Editing a nanobody against a response regulator receiver domain

The target was a response regulator receiver domain-containing protein from Fulvimarina manganoxydans, and the binder was a nanobody of 123 residues. Every structure and outcome described here was predicted by computation, and none rests on a binding measurement.

Target sequence: MTQTKRLGVLVVESDPLLLLFASDAAADAGLIPYEARDSARALQILNQDERDDLGTIFVDTDLAERADGMDLAWTVHRLRPDIRIVVTSAGRTPDPKTMPPGCIYFGKPYNIYDLMSLLREAFSASAD

Starting nanobody: QVQLQESGGGLVQAGGSLRLSCAASGRISSGYVMGWFRQAPGKEREFVTAISLRSGRQNYADSVKGRFTISRDNAKNTAYLQMNSLKPEDTAVYYCAGFTLSPSNLSGVTDYWGQGTQVTVSS

A model of the two together, with the target as the first chain:
Amino acid sequence: MTQTKRLGVLVVESDPLLLLFASDAAADAGLIPYEARDSARALQILNQDERDDLGTIFVDTDLAERADGMDLAWTVHRLRPDIRIVVTSAGRTPDPKTMPPGCIYFGKPYNIYDLMSLLREAFSASAD
Amino acid sequence: QVQLQESGGGLVQAGGSLRLSCAASGRISSGYVMGWFRQAPGKEREFVTAISLRSGRQNYADSVKGRFTISRDNAKNTAYLQMNSLKPEDTAVYYCAGFTLSPSNLSGVTDYWGQGTQVTVSS
């Protein structure tokens, strides 16, 4: 049985310029970016029947909606435990107890090369 | 360190077209993104469109899809905004913005903004 590679990365970021920057990093890493500016759009993408190709979510905890990015990360953890979760924020490192088990924290500031490396590593882990 | 200069604003009748330019000067590292925001009087600044100078990837606000087109000329470090089928609701000051990472940028969010150019669409 040949296992289907999960090349999809759901990038969730409320800043439209940073969303484009992070999506570029995913594409340059050889992955397929799906973009969401808020949790509602991210959940729409997650619930599409054809989203079997998602292997990673990259979510900013500083989203502008009532449900913050950490709530979205926990929702993904419950509904799609096969998806590797990366959380980013500009402020203080989150308490590890408040993050889903196995979640990766990747803090700001970051450059495109460090983000590309992170996404490649997350992809490799999710393919297992 | 980076300066953005907008040009091309002006007065135009509804249904008309304008082309804005945003030229960047200074050193630009990899991962560079440029975009346009606009602000009407008494309203918050809102996103219009952005393009990656690295890859050419683009995104658009829903209110301008199909009418506005962003493009780039990397040799000139310039982004262009072609605005067609203009409406009175498009009247605003249009700001160019750039996103870049520098050693002192803690969040990776750009602080580079142009001074703005007025676009006025008369009915």

The site was mainly helical. It combined a hydrophobic patch (Pro16, Leu17, Leu20, Phe21), a group of acids (Asp24, Asp28 and, on a strand, Glu35) and a flank running from Pro109 to Tyr113. Nanobody residues are numbered sequentially, without an antibody numbering scheme. Each candidate was made from the best design so far and compared with it.

1. The edits V33A, A50V and N105Y were together predicted to be harmless. In CDR1, Val33 had packed on the target's Leu17, Leu20 and Phe21, whereas alanine only grazed Phe21. Val50 in CDR2 now rested on Leu20, and position 105 had no steady contact either way. The pose shifted, so gains and losses may have cancelled. The starting design was retained.

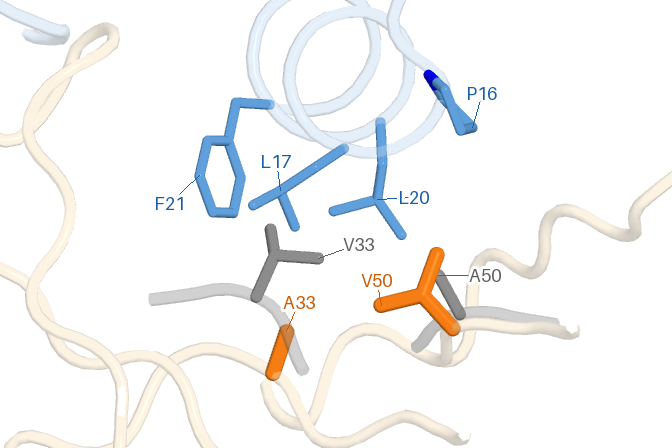
V33A and A50V near the target's Pro16, Leu17, Leu20 and Phe21, with old side chains gray, new ones orange and target residues blue. Dashes in these pictures mark polar contacts in a single prediction; a bond that most other predictions lack is treated as absent in the text.

2. S52M, in CDR2, was predicted to be harmful. Serine had hydrogen-bonded to the target's Asp24. Methionine lay against Leu20, Phe21 and Asp24 but could not make that bond. A small hydroxyl-bearing side chain apparently suited the carboxylate better than hydrophobic bulk did, and the edit was dropped.

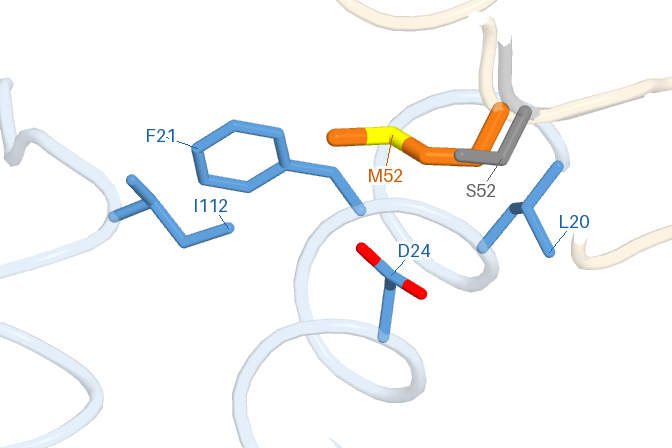
S52M with the target's Leu20, Phe21, Asp24 and Ile112.

3. With Q58L, the expected binding was essentially unchanged. Both side chains at this CDR2 position only brushed the target's Leu20, so the added hydrophobicity probably had little to act on. Gln58 stayed.

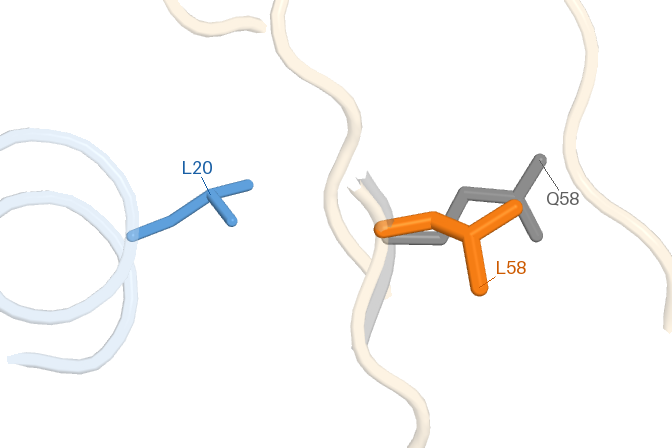
Q58L beside the target's Leu20.

4. The S52H candidate was expected to be a much weaker binder and was discarded. No reliable pose emerged, leaving no new contacts to inspect. Histidine can donate a hydrogen bond, as serine did to the target's Asp24, so this result and that for methionine suggested that position 52 had little room for a larger side chain.

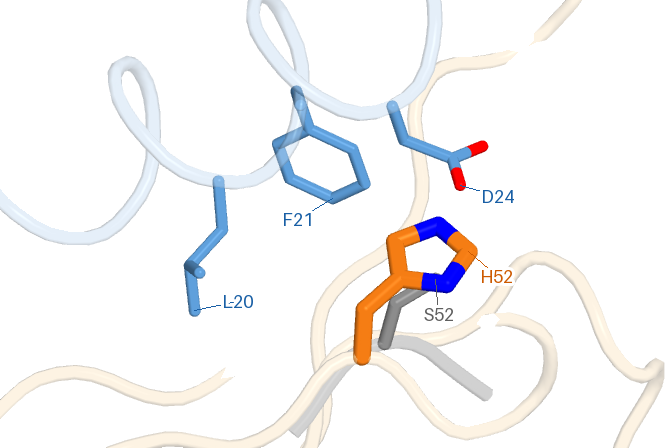
S52H with the target's Leu20, Phe21 and Asp24.

5. R57K and N59H, both in CDR2, were jointly predicted to be very harmful. Arg57 had formed salt bridges with the target's Asp24 and Glu35, while Asn59 had lightly touched Pro16, Leu20 and Glu35. The candidate could not be placed with confidence. Lysine may span two acids less well than arginine's broad guanidinium group, but histidine could also have been responsible. Neither was kept.

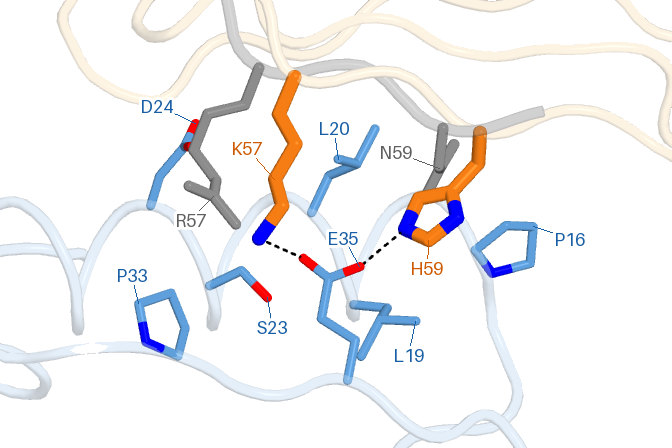
R57K and N59H among target residues including Pro16, Leu20, Asp24 and Glu35.

6. V109Y, in CDR3, was predicted to be helpful. Valine had scarcely reached the target's Asp15. Tyrosine hydrogen-bonded to it and laid its ring on Leu17, Leu18 and Phe21. Although the binder's Val33, Phe37 and Phe99 each gave up some leucine packing, the longer side chain seemed to cover the hydrophobic patch better. This candidate became the best design so far.

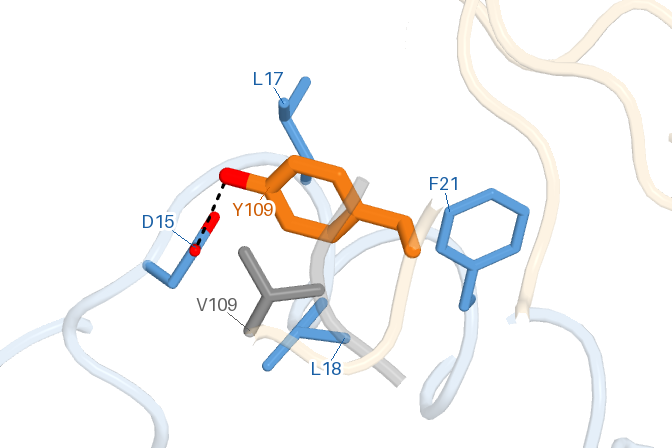
V109Y with the target's Asp15, Leu17, Leu18 and Phe21.

7. Combining R54K, F99L and L101R was predicted to be harmless. Lys54 in CDR2 preserved arginine's salt bridge to the target's Asp28. In CDR3, Leu99 held phenylalanine's contacts with Leu17 and Phe21 and added Leu18, while Arg101 lost leucine's packing on Phe21 and Ile112. New packing by the binder's Val33 and Phe37 may have offset that loss. None of the edits was carried forward.

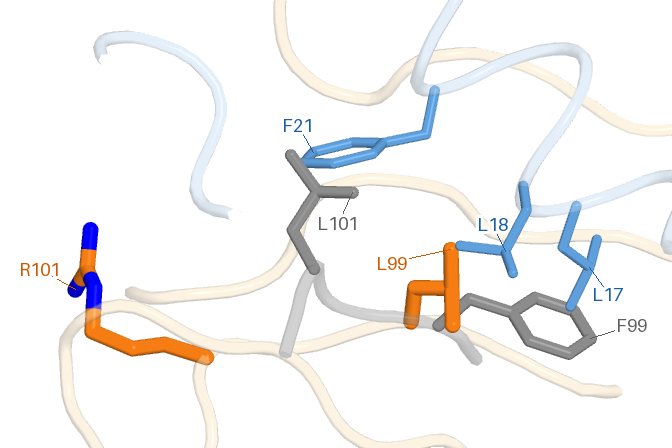
L101R and F99L near the target's Leu17, Leu18 and Phe21, with the old binder laid onto the new pose.

8. S55T, Q58E and Y109M gave a candidate expected to be a weaker binder. Thr55 kept serine's hydrogen bond to the target's Asp24, and Glu58 remained peripheral. Met109 preserved tyrosine's packing but lacked its bond to Asp15. The binder's Arg57 also lost its salt bridge to Asp24, perhaps because the neighboring edits disturbed it. The cost could not be assigned to one edit, and all three were set aside.

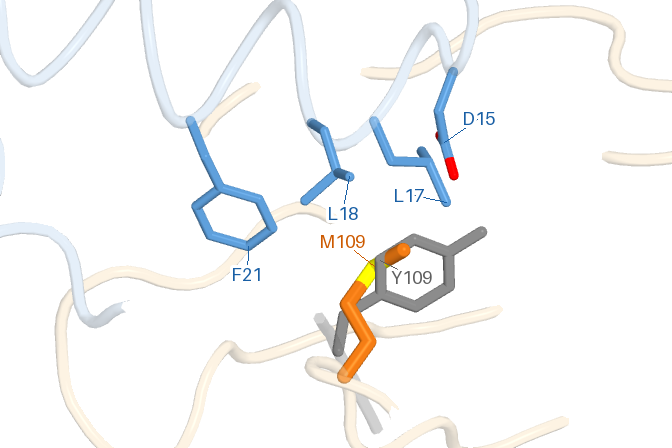
Y109M with the target's Asp15, Leu17, Leu18 and Phe21.

9. The CDR3 pair L106Y and Y109N was predicted to be harmful. Leu106 had hardly met the target, whereas Tyr106 packed on its Pro109, Tyr110 and Asn111. The short, polar Asn109, however, retained none of tyrosine's contacts. Withdrawing from the hydrophobic patch probably cost more than the flank contacts returned, and the pair was not adopted.

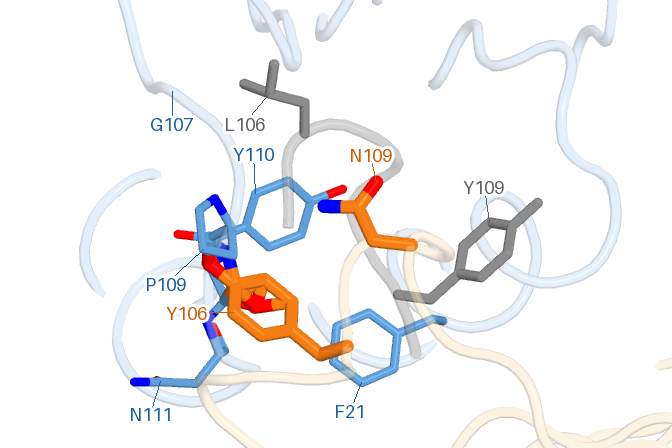
L106Y and Y109N near the target's Phe21, Pro109, Tyr110 and Asn111, with the old binder laid onto the new pose.

10. On its own, R54L was expected to make a much weaker binder. Leucine could not replace arginine's salt bridge to the target's Asp28 and only skimmed Asp24, Asp28 and Ile112. The binder's Tyr109 also lost contact with Asp15 and Leu17. Since lysine had been tolerated in candidate 7, positive charge appeared to be what position 54 needed. Arginine stayed.

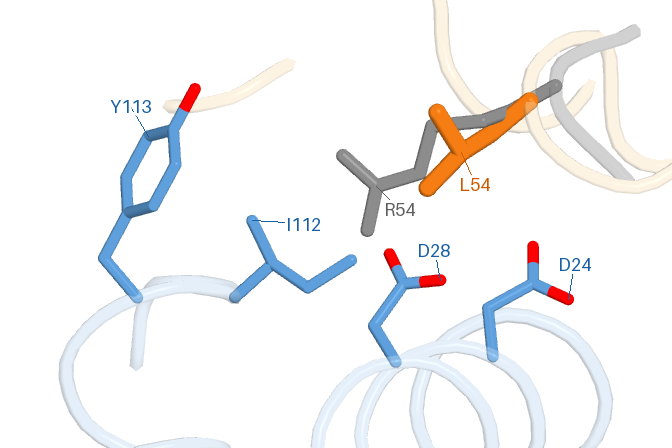
R54L with the target's Asp24, Asp28, Ile112 and Tyr113.

11. G31R, A50L and S107N were together predicted to be helpful. In CDR1, Gly31 had barely met the target's Phe21, and arginine reached out to give Asp28 a second salt bridge. Leu50 packed on Pro16 and Leu17, where alanine had made only glancing contacts with the patch. Position 107 remained marginal. The added charge and packing were both plausible contributors, though neither was isolated. All three edits entered the best design so far.

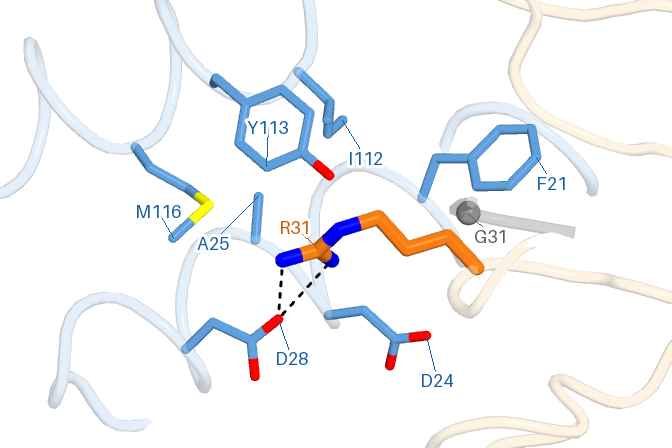
G31R among target residues including Phe21, Asp28, Ile112 and Tyr113.

12. Y32L, T100Q and Y109I were predicted to be harmless as a group. Position 32 had no steady contact before or after, and Gln100 gained only a light touch on the target's Phe21. Ile109 packed on Leu17 and Phe21 just as tyrosine did, the bond to Asp15 being already absent in this background. Hydrophobic contact therefore seemed sufficient at position 109 here. The best design so far was unchanged.

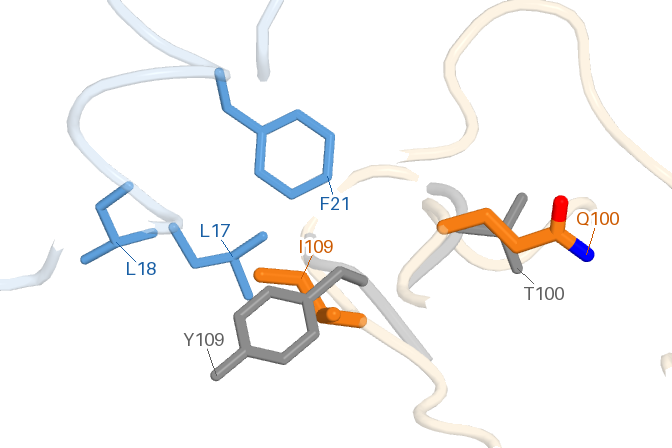
Y109I and T100Q near the target's Leu17, Leu18 and Phe21.

13. The candidate carrying L101Y and L106E was expected to be a stronger binder. Tyr101 kept leucine's packing on the target's Phe21 and Ile112, extended it to Tyr113, and hydrogen-bonded to Asn111 and the Ile112 backbone. Glu106, like leucine, only grazed Pro109. The contacts pointed to tyrosine, whose ring and hydroxyl suited this partly polar flank, although it was not tested alone. Both edits were carried forward.

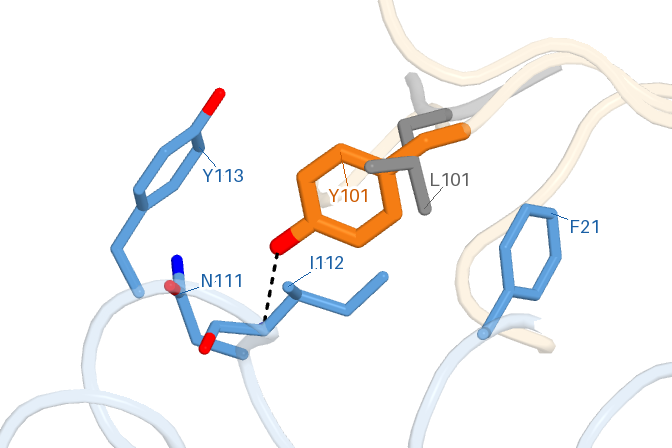
L101Y with the target's Phe21, Asn111, Ile112 and Tyr113.

14. Y101H was predicted to be harmless. Histidine gave up the packing on the target's Tyr113 and the hydrogen bond to Asn111, but it lay against Phe21, Asn111 and Ile112 and kept the bond to the Ile112 backbone. A ring with a hydrogen-bond donor thus seemed to be the useful feature. With no clear gain, Tyr101 was retained.

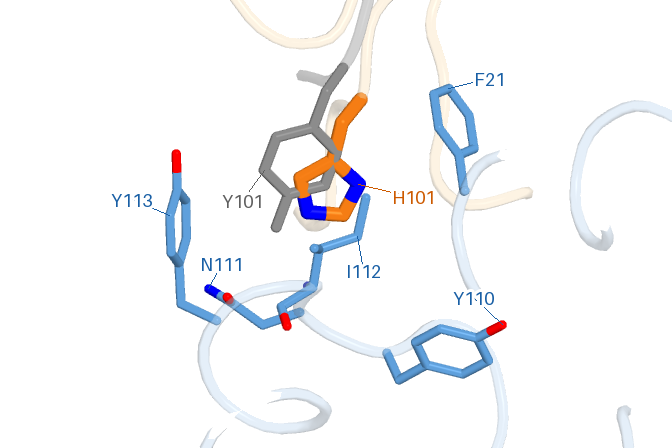
Y101H with the target's Phe21, Tyr110, Asn111, Ile112 and Tyr113.

15. E106P made no appreciable difference to the predicted binding. Proline, like glutamate, only brushed the target's Pro109, which suggested that the negative charge contributed little. Glu106 stayed.

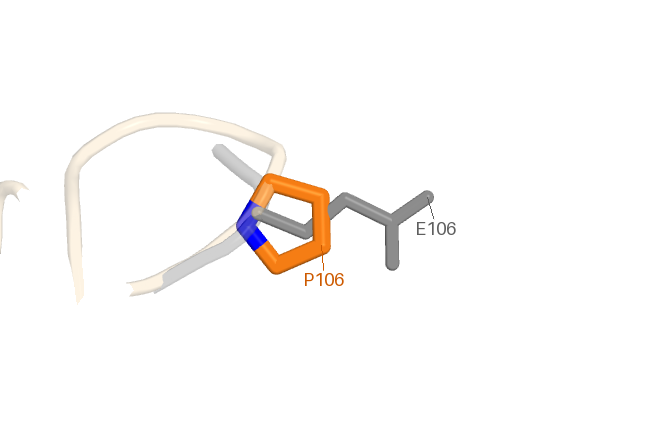
E106P, with no target residue close enough to be drawn.

The best design overall was candidate 13, carrying G31R, A50L, L101Y, L106E, S107N and V109Y. It was expected to be a much stronger binder than the starting nanobody, and its interface was predicted with confidence.

Final nanobody: QVQLQESGGGLVQAGGSLRLSCAASGRISSRYVMGWFRQAPGKEREFVTLISLRSGRQNYADSVKGRFTISRDNAKNTAYLQMNSLKPEDTAVYYCAGFTYSPSNENGYTDYWGQGTQVTVSS

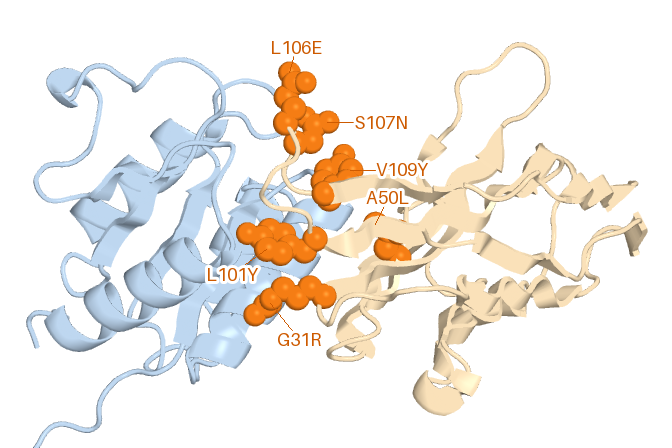
The whole final complex, with the target pale blue, the binder pale orange and side chains that differ from the start shown as orange spheres.

At the target's acids, the predictions favored positive charges and small hydrogen-bond donors. The binder's Arg31 and Arg54 paired with Asp28, Arg57 bridged Asp24 and Glu35, and Ser52 and Ser55 bonded to Asp24. Over the target's Pro16, Leu17, Leu20 and Phe21, they favored hydrophobic cover from Val33, Phe47, Leu50, Phe99 and a residue such as tyrosine or isoleucine at 109, with Asn59 bonding to the Pro16 backbone. For the flank at Asn111 to Tyr113, they favored a hydrogen-bonding ring, tyrosine or histidine, at binder position 101.

The predictions argued against bulk at binder position 52 and loss of the positive charge at 54. Less certainly, because these edits came in combinations, they also disfavored changing Arg57 and Asn59 together and placing a short polar residue at 109.